# Side-chain recognition at the surface of an HxlR-type protein

An exposed phenylalanine projects from a helix of the target, a bacterial HTH hxlR-type domain-containing protein. Its ring stands out in a site that also offers a cluster of arginines and a pair of strands joined by a proline-rich loop. The binder, a 71-residue miniprotein, meets this surface with four strands and their loops.

Target sequence: MVLDHKLVFTADEVYCPVRATLALLGQKWVPHIIYELIGGKRRFNELATVVGGCNSRTLRDRLRALEELEIVSRRIVETMPPWVEYELTSRGRELAQALSGLEAWGRRYMMPPA

Starting binder: DDMEIEAEQMGDNIVVHVILPDIFVELLLVKGEIWIYILVMDPNITLSDKDKSDLSQIAIEALKEFIEENQ

Predicted structure:
Amino acid sequence: MVLDHKLVFTADEVYCPVRATLALLGQKWVPHIIYELIGGKRRFNELATVVGGCNSRTLRDRLRALEELEIVSRRIVETMPPWVEYELTSRGRELAQALSGLEAWGRRYMMPPA
Amino acid sequence: DDMEIEAEQMGDNIVVHVILPDIFVELLLVKGEIWIYILVMDPNITLSDKDKSDLSQIAIEALKEFIEENQ
């Protein structure tokens, strides 16, 4: 498993996969990006629009981190004109499935009162 | 700190990104042709024709350097 250097624990800590996962999901925009890719492929500008409030450097950093972890893949679509699309890998879809449990929990317990 | 430039080989194609906080430039080399997309993510920013030309040239120079380094 390849970890993004920005997510690497300090030299004083023992590596823990659960902590690494939580650190990833705790990065601003990461869960939202994964969520927005569940429905299919998106271009960078489409992700920027649906995530909202995320500048281009931050969005690129998050996508690169997810790409390095093989959660997201990037490909050039050779249409005319060509463009780049981002989509979840099979590993990314497994993570999205794990996150669906959080969605179910939120719908049960984090709804405003009726 | 304000500008990051990345170039990568993707199969037969090359992608170059020029990244500023509110501007994303994507250059694609596909089948020998160059395509450049400029995304401005702040609606209060308007790029002049000179700005677009300068950003495009930065991406093109990065493409040239990438090709030279990977020959």

Every structure and binding change described here is a computed prediction, and none is measured. Each step edits the reference, meaning the best design so far, and is compared with it. Residues belong to the binder unless marked as the target's.

## Step 1. Glu4Ile/Val30Ala

Glu4, on the first strand, forms a salt bridge with target Arg57, while Val30, on the third, rests against target Glu78 and Pro82. The predicted outcome for Glu4Ile/Val30Ala is a loss of affinity. Ile4 lies against target Arg57 and Arg60 but cannot pair with their charges, and Ala30 only grazes target Pro82. Either loss could be responsible, and the starting design remains the reference.

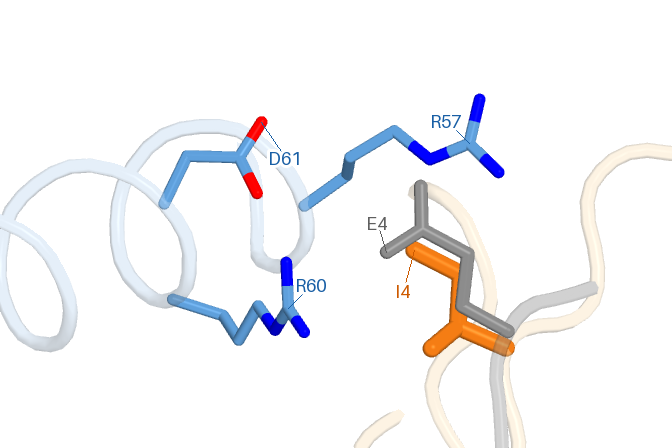
Glu4Ile beside target Arg57, Arg60 and Asp61, with the old side chain gray, the new one orange and the target's residues blue. Here and below, any dashes link polar atoms that lie close in one sampled model; the text counts only contacts that most of the models share.

## Step 2. Glu8Asp/Phe24Ser

Glu8 pairs with target Arg64 and Arg74, and Phe24 meets the exposed ring of target Phe44. Introduce Glu8Asp/Phe24Ser and the result is a steep decline in predicted binding. No reliable bound arrangement emerges, so new contacts cannot be described. Shortening an acid while removing an aromatic ring may weaken separate anchors at once.

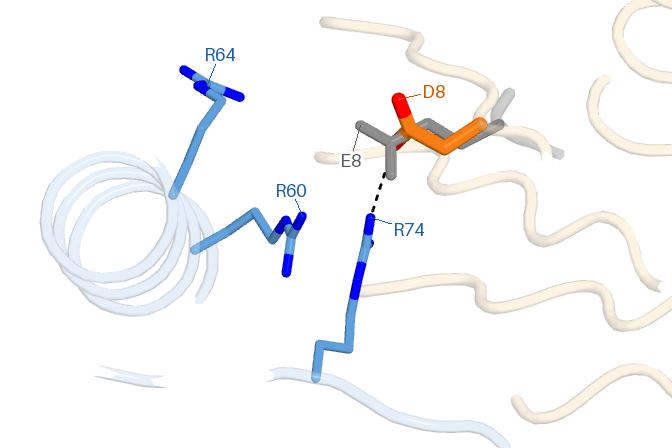
Glu8Asp with target Arg60, Arg64 and Arg74.

## Step 3. Leu20Ile/Phe24Met

The loop residue Leu20 hydrogen-bonds through its backbone to target Ser56, and Phe24 lies against target Phe44. Put simply, Leu20Ile/Phe24Met is expected to make the binder hold less tightly. Both contacts survive, although Pro21 leaves target Arg57. A flexible methionine may match the target's ring less well than phenylalanine does, but its effect is not isolated.

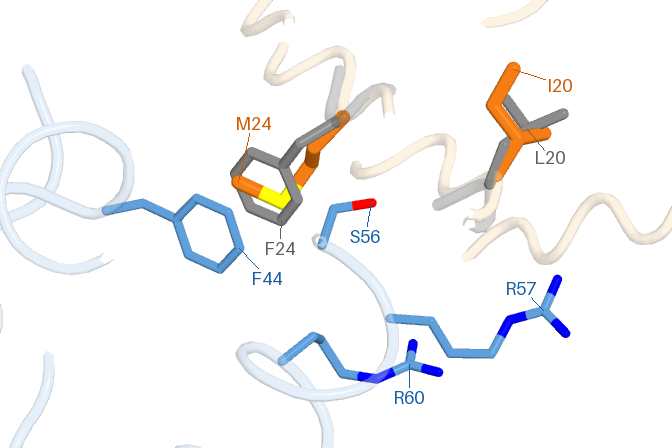
Leu20Ile and Phe24Met with target Phe44, Ser56, Arg57 and Arg60.

## Step 4. Asp1Ser/Leu20Ser/Met41Phe

Asp1 has no lasting partner, the Leu20 backbone bonds to target Ser56, and Met41 sits among target Phe44, Ala48, Asn55 and Ser56. For Asp1Ser/Leu20Ser/Met41Phe, the prediction is lower affinity. Ser20 keeps the backbone bond, and Phe41 keeps the methionine's neighbours except target Asn55, which Pro21 now touches. These small differences do not explain the result.

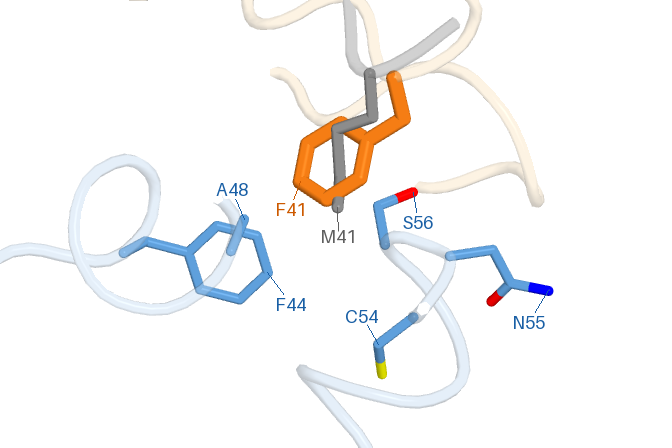
Met41Phe among target Phe44, Ala48, Cys54, Asn55 and Ser56.

## Step 5. Asn13Ser/Asp22Ser

Asn13, on the second strand, leans on target Ile76 and hydrogen-bonds to target Glu78, whereas Asp22 only brushes target Asn55 and Ser56. Introduce Asn13Ser/Asp22Ser and modelled binding declines. Both serines make only marginal contact, and Pro21 parts from target Arg57. Ser13 is probably too short to replace the amide's hydrogen bond.

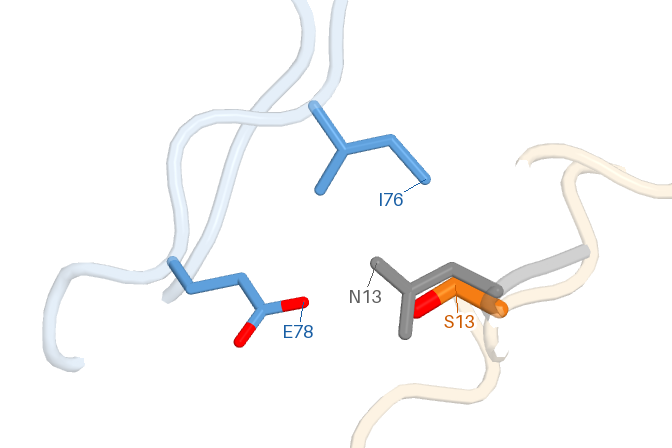
Asn13Ser beside target Ile76 and Glu78.

## Step 6. Trp35Tyr/Leu39Asp/Glu61Asp

On the fourth strand, Trp35 covers target Met80, Pro81 and Pro82, and Leu39 touches target Phe44 and Asn45. Glu61, in the binder's helix, has no steady target partner. Put simply, Trp35Tyr/Leu39Asp/Glu61Asp makes the binder stick more tightly in the prediction, and all three edits enter the reference.

Tyr35 retains the prolines, and Asp39 stays beside target Asn45. Elsewhere, Tyr37 reaches target Trp83, Lys31 pairs with target Glu78, and Ile19 meets target Ser56, though some backbone bonds to that serine lapse. A smaller ring and a polar residue beside the target's asparagine may let the sheet settle better, but no single edit can be credited.

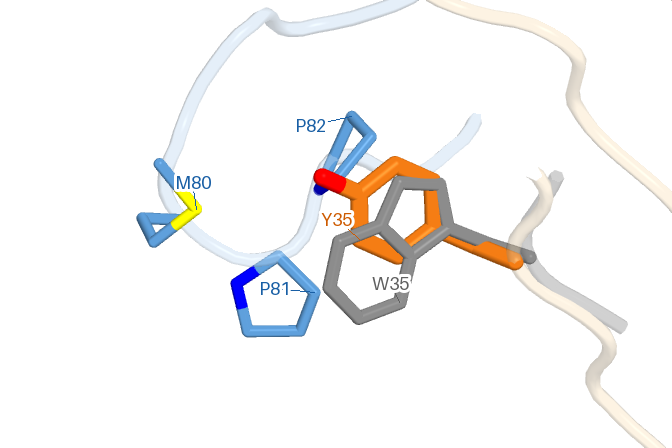
Trp35Tyr against target Met80, Pro81 and Pro82.

## Step 7. Glu6Tyr/Met10Trp/Leu28Ile

Glu6 bridges target Arg60 and Arg64, Met10 lies along target Arg74, Arg75 and Ile76, and Leu28 nestles among target Ile76, Pro82, Trp83 and Val84. The computed outcome for Glu6Tyr/Met10Trp/Leu28Ile is a large loss of affinity. The binder can no longer be placed with confidence. Lost charge pairing and crowding by the bulky rings are both plausible causes.

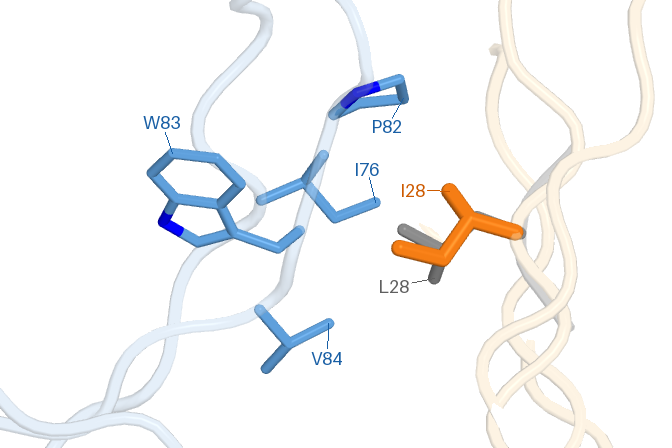
Leu28Ile among target Ile76, Pro82, Trp83 and Val84.

## Step 8. Asn13Tyr/Asp39Asn

Asn13 contacts target Ile76 and Glu78, and Asp39 sits against target Asn45. Introduce Asn13Tyr/Asp39Asn and predicted binding falls sharply. Yet Tyr13 still hydrogen-bonds to target Glu78 and Asn39 keeps its neighbour, while Val30 loses touch with that same glutamate. The contacts hardly account for so large a fall, to which added bulk or the missing negative charge may contribute.

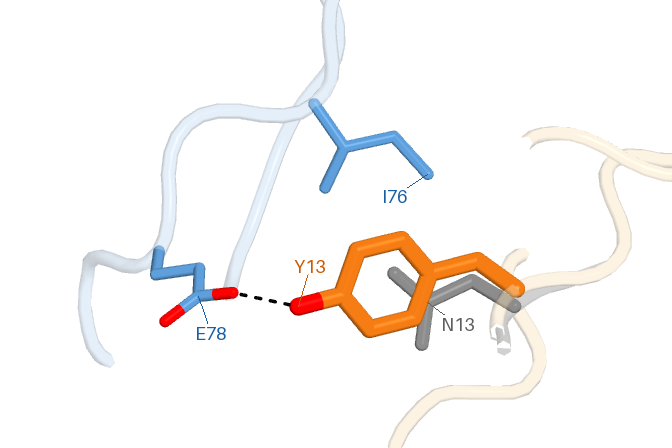
Asn13Tyr beside target Ile76 and Glu78.

## Step 9. His17Asp/Leu28Val

His17, on the second strand, scarcely reaches target Arg74 and Tyr86, while Leu28 contacts target Ile76, Pro82, Trp83 and Val84. In short, His17Asp/Leu28Val is predicted to tighten the binder's hold, and both edits are carried forward.

Asp17 forms salt bridges with target Arg60 and Arg74. Val28 touches only target Ile76, but Val15 now reaches target Arg74 and Val84. Glu4 trades target Arg60 for Arg64, and the Lys31 salt bridge disappears. An acid placed between arginines is the likeliest source of the gain, although the smaller valine may also help the surfaces close.

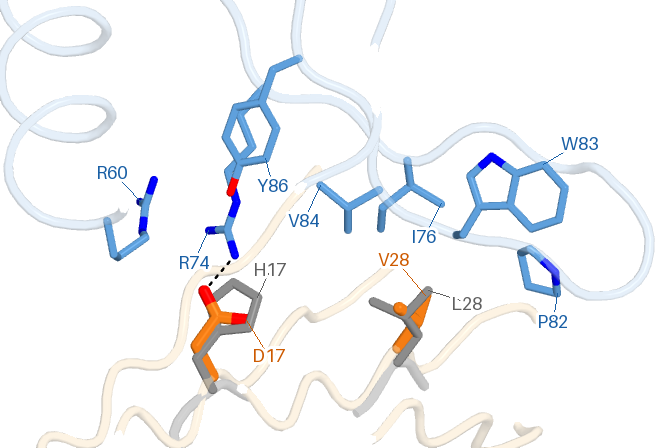
His17Asp and Leu28Val with target Arg60, Arg74, Ile76, Pro82, Trp83, Val84 and Tyr86.

## Step 10. Asp2Trp/Asp22Ser

The backbone of Asp2 hydrogen-bonds to target Arg57, and Asp22 skims target Asn55 and Ser56. For Asp2Trp/Asp22Ser, the expected outcome is a loss of affinity. Trp2 rests on the arginine without that bond, and Pro21 loses its main-chain pairing with target Ser56. The added nonpolar surface apparently fails to repay the polar contacts given up.

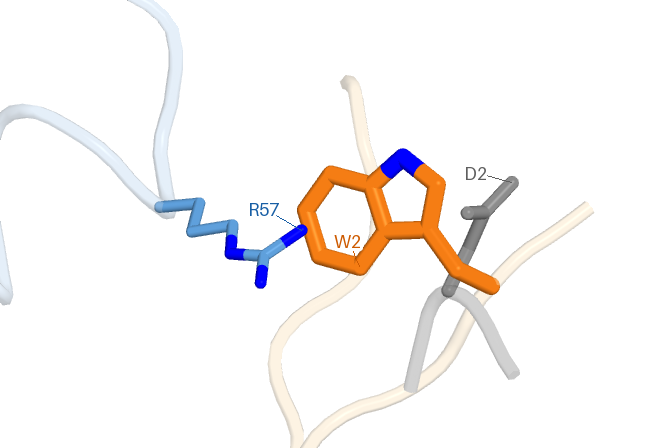
Asp2Trp beside target Arg57.

## Step 11. Glu8Asp/Ile19Val/Asp39Asn

Glu8 pairs with target Arg74, Ile19 lies across target Ser56, Arg57 and Arg60, and Asp39 now hydrogen-bonds to target Asn45. Introduce Glu8Asp/Ile19Val/Asp39Asn and what follows is a large decline in computed binding. Each new residue keeps these partners, but salt bridges vanish between Glu4 and target Arg64 and between Glu26 and target Arg74. Together, conservative edits seem able to disturb the wider charge network.

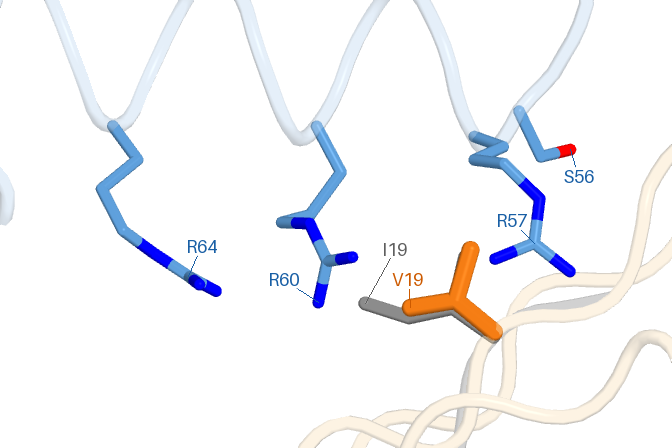
Ile19Val with target Ser56, Arg57, Arg60 and Arg64.

## Step 12. Ile19Leu/Tyr37Ala/Asp39Glu

Tyr37 hydrogen-bonds to the backbone of target Pro82 and lies against target Pro82 and Trp83. Ile19 touches target Ser56, Arg57 and Arg60, and Asp39 bonds to target Asn45. Put simply, Ile19Leu/Tyr37Ala/Asp39Glu loosens the modelled grip. Leu19 and Glu39 preserve their predecessors' contacts, whereas Ala37 makes no lasting contact, so the missing tyrosine is the most likely cause.

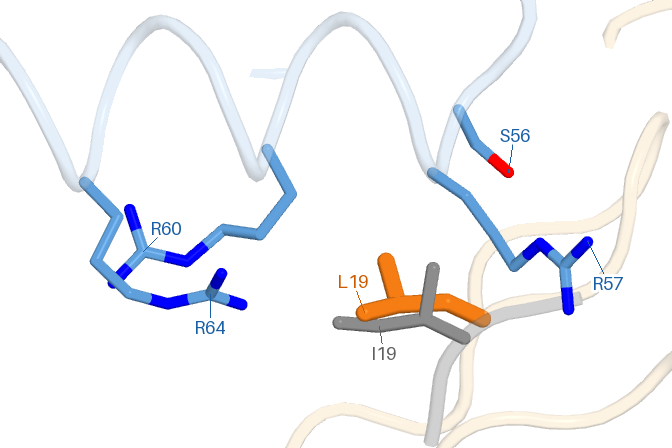
Ile19Leu with target Ser56, Arg57, Arg60 and Arg64.

## Step 13. Glu6Gln/Phe24Leu

Glu6 forms salt bridges with target Arg60 and Arg64, and Phe24 adjoins target Phe44. The predicted outcome for Glu6Gln/Phe24Leu is reduced affinity. Gln6 hydrogen-bonds to target Arg64 but offers no countercharge, Leu24 still meets the ring, and Asp39 loses its bond to target Asn45. Both new side chains probably fill the space without supplying the preferred chemistry.

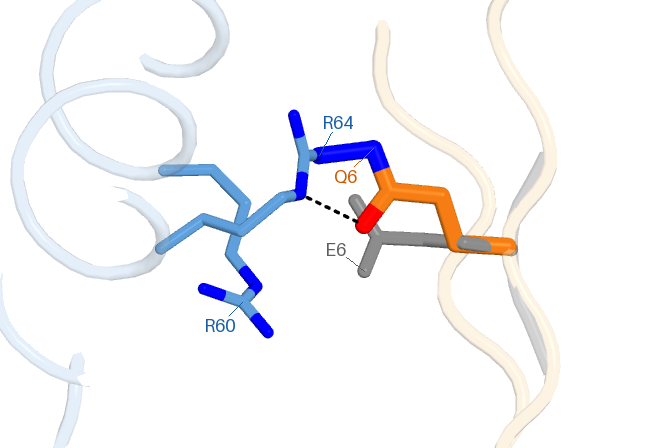
Glu6Gln beside target Arg60 and Arg64.

## Step 14. Ile19Val/Tyr35Pro

Ile19 spans target Ser56, Arg57 and Arg60, and Tyr35 covers target Pro81 and Pro82. Introduce Ile19Val/Tyr35Pro and expected binding drops steeply. Val19 retains only target Arg57, and Pro35 only target Pro82, while Glu4, Val15 and Val30 also shed contacts. Proline lacks a backbone amide hydrogen and may distort the fourth strand, compounding the loss of surface.

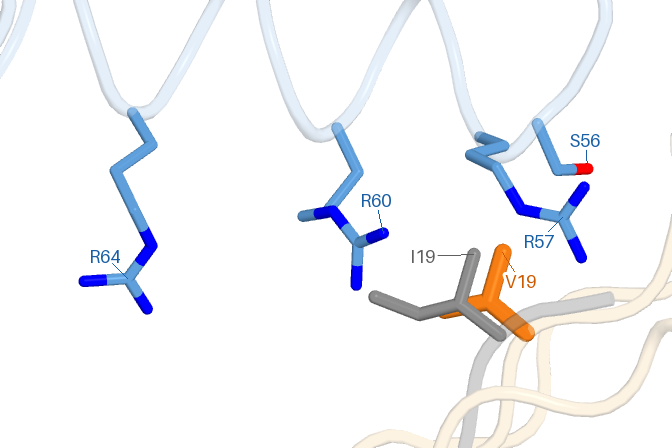
Ile19Val near target Ser56, Arg57, Arg60 and Arg64.

## Step 15. Leu20Ser/Met41Phe

In the present reference, Leu20 only grazes target Ser56 and Arg57, and Met41 contacts target Phe44, Asn45 and Ala48. Put simply, Leu20Ser/Met41Phe is computed to make the binder stick more tightly, and this variant becomes the reference.

Phe41 keeps those neighbours and adds target Ser56. The backbones of Ser20 and Pro21 gain hydrogen bonds to that serine, and Pro21 reaches target Asn55. The ring plausibly fills the patch more fully as the loop settles beside it. The same edits fare worse in step 4, so their value appears to depend on the intervening changes or on leaving Asp1 alone.

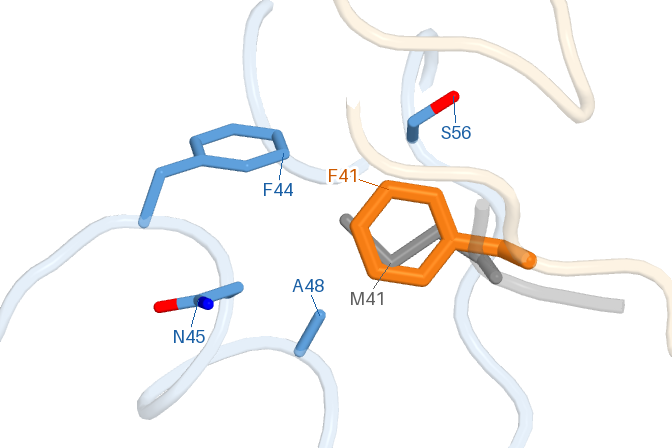
Met41Phe among target Phe44, Asn45, Ala48 and Ser56.

## Step 16. Ser20Tyr/Pro21Asn

Ser20 and Pro21 both hold target Ser56 through their backbones, and Pro21 also touches target Asn55. For Ser20Tyr/Pro21Asn, the modelled outcome is a loss of affinity. Tyr20 finds no steady partner, and Asn21 merely skims the serine. Proline's rigidity may help to present this loop's backbone for hydrogen bonding.

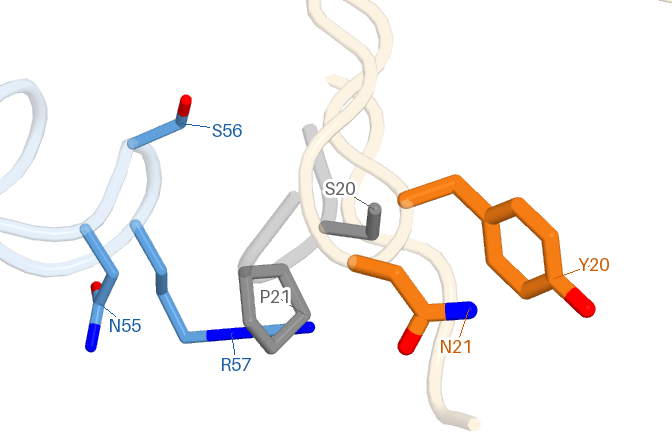
Ser20Tyr and Pro21Asn with target Asn55, Ser56 and Arg57.

## Step 17. Glu6Gln/Ser20Asp/Val30His

Glu6 pairs with target Arg60 and Arg64, Ser20 bonds to target Ser56, and Val30 touches target Glu78 and Pro82. Introduce Glu6Gln/Ser20Asp/Val30His and predicted binding declines greatly. Gln6 manages only a hydrogen bond to target Arg64, and Asp20 loses the backbone bond. His30 keeps the valine's neighbours, but Asn13 stops bonding to target Glu78. These scattered polar losses probably add up.

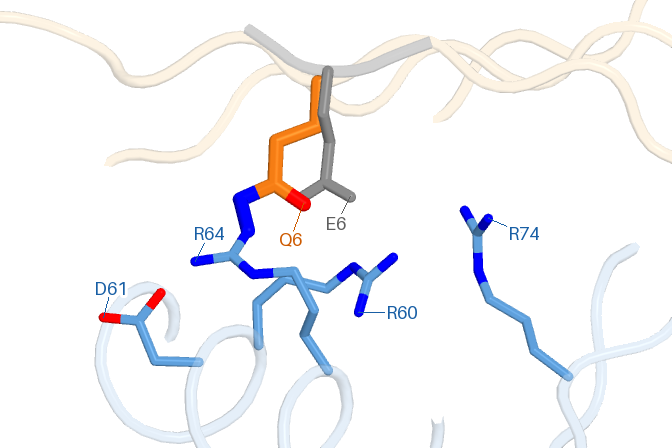
Glu6Gln with target Arg60, Asp61, Arg64 and Arg74.

## Step 18. Tyr35Val/Tyr37Asp

Tyr35 lies on target Pro81 and Pro82, while Tyr37 bonds to the backbone of target Pro82 and touches target Trp83. In short, Tyr35Val/Tyr37Asp is expected to make the binder hold far less tightly. Val35 still meets the prolines, but Asp37 leaves the loop for a salt bridge with target Arg43. That ion pair seems a poor substitute for broad aromatic surfaces and the backbone bond.

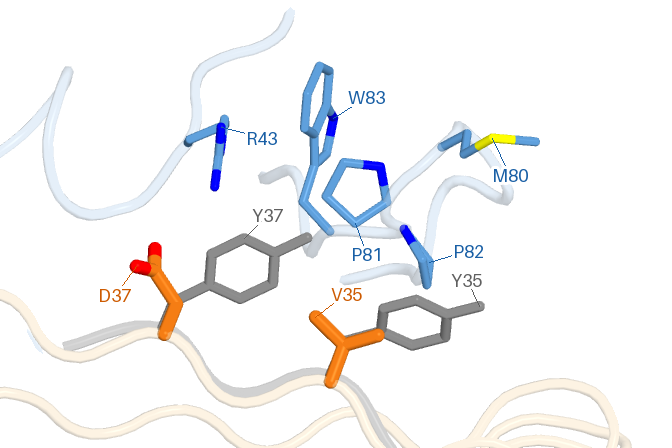
Tyr35Val and Tyr37Asp with target Arg43, Met80, Pro81, Pro82 and Trp83.

## Step 19. Glu4Arg/Tyr35Leu

Glu4 bridges target Arg57 and Arg64 while lying near the like charge of target Asp61, and Tyr35 covers target Pro81 and Pro82. The predicted outcome for Glu4Arg/Tyr35Leu is a large loss of affinity. The binder shifts on the target, and neither new residue makes lasting contact. Repulsion from the arginines probably outweighs any attraction to the aspartate, and losing the ring may contribute.

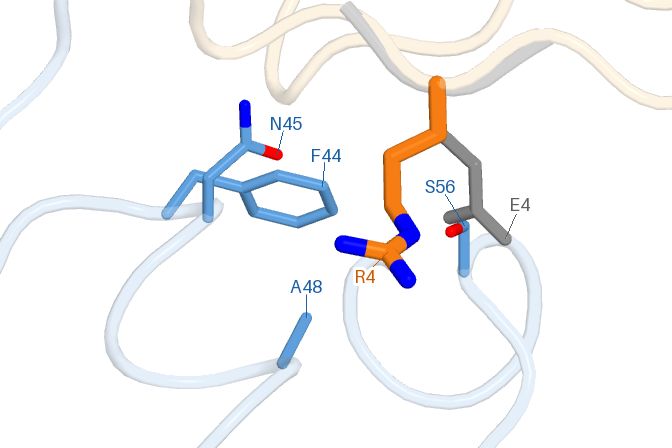
Glu4Arg, with the old binder laid onto the new pose and target Phe44, Asn45, Ala48 and Ser56 drawn.

## The resulting design

The best design overall is the reference set in step 15, whose predicted binding is far better than that of the start. It carries His17Asp/Leu20Ser/Leu28Val/Trp35Tyr/Leu39Asp/Met41Phe/Glu61Asp, and its interface is modelled with confidence.

Final binder: DDMEIEAEQMGDNIVVDVISPDIFVELVLVKGEIYIYIDVFDPNITLSDKDKSDLSQIAIDALKEFIEENQ

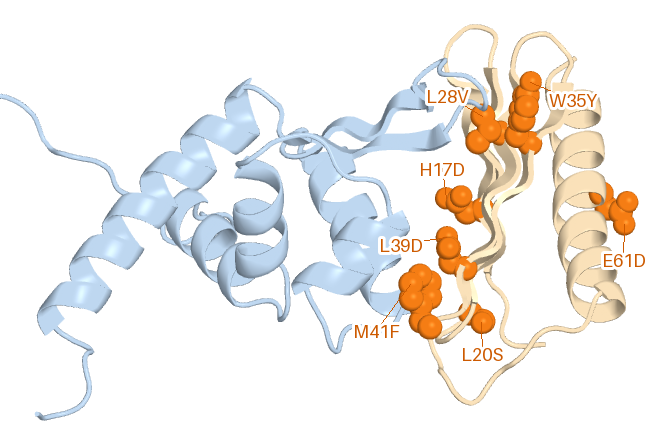
The whole final complex, with the target pale blue, the binder pale orange and side chains that differ from the start as orange spheres.

## What the target asks of a binder

The predictions favor an acidic face opposite target Arg57, Arg60, Arg64 and Arg74, supplied by Asp2, Glu4, Glu6, Glu8, Asp17 and Glu26, with Ile19 lying against the arginines. Beside it, they favor moderate nonpolar side chains at binder positions 10, 15, 28 and 30 over target Ile76, Pro82 and Val84, and Asn13 bonded to target Glu78.

Aromatic rings are preferred on the flanks, with Tyr35 and Tyr37 at the target's proline-rich loop and Phe24 and Phe41 around target Phe44. Asp39 sits beside target Asn45, and Ser20 and Pro21 present their backbones to target Ser56.

Because the edits come in groups, preferences at single positions remain inferences. Taken together, the predictions argue against neutralizing, reversing or shortening the first strand's acids, replacing the aromatic rings with nonaromatic side chains, trimming Ile19, or putting bulky rings at binder positions 10, 13 and 20.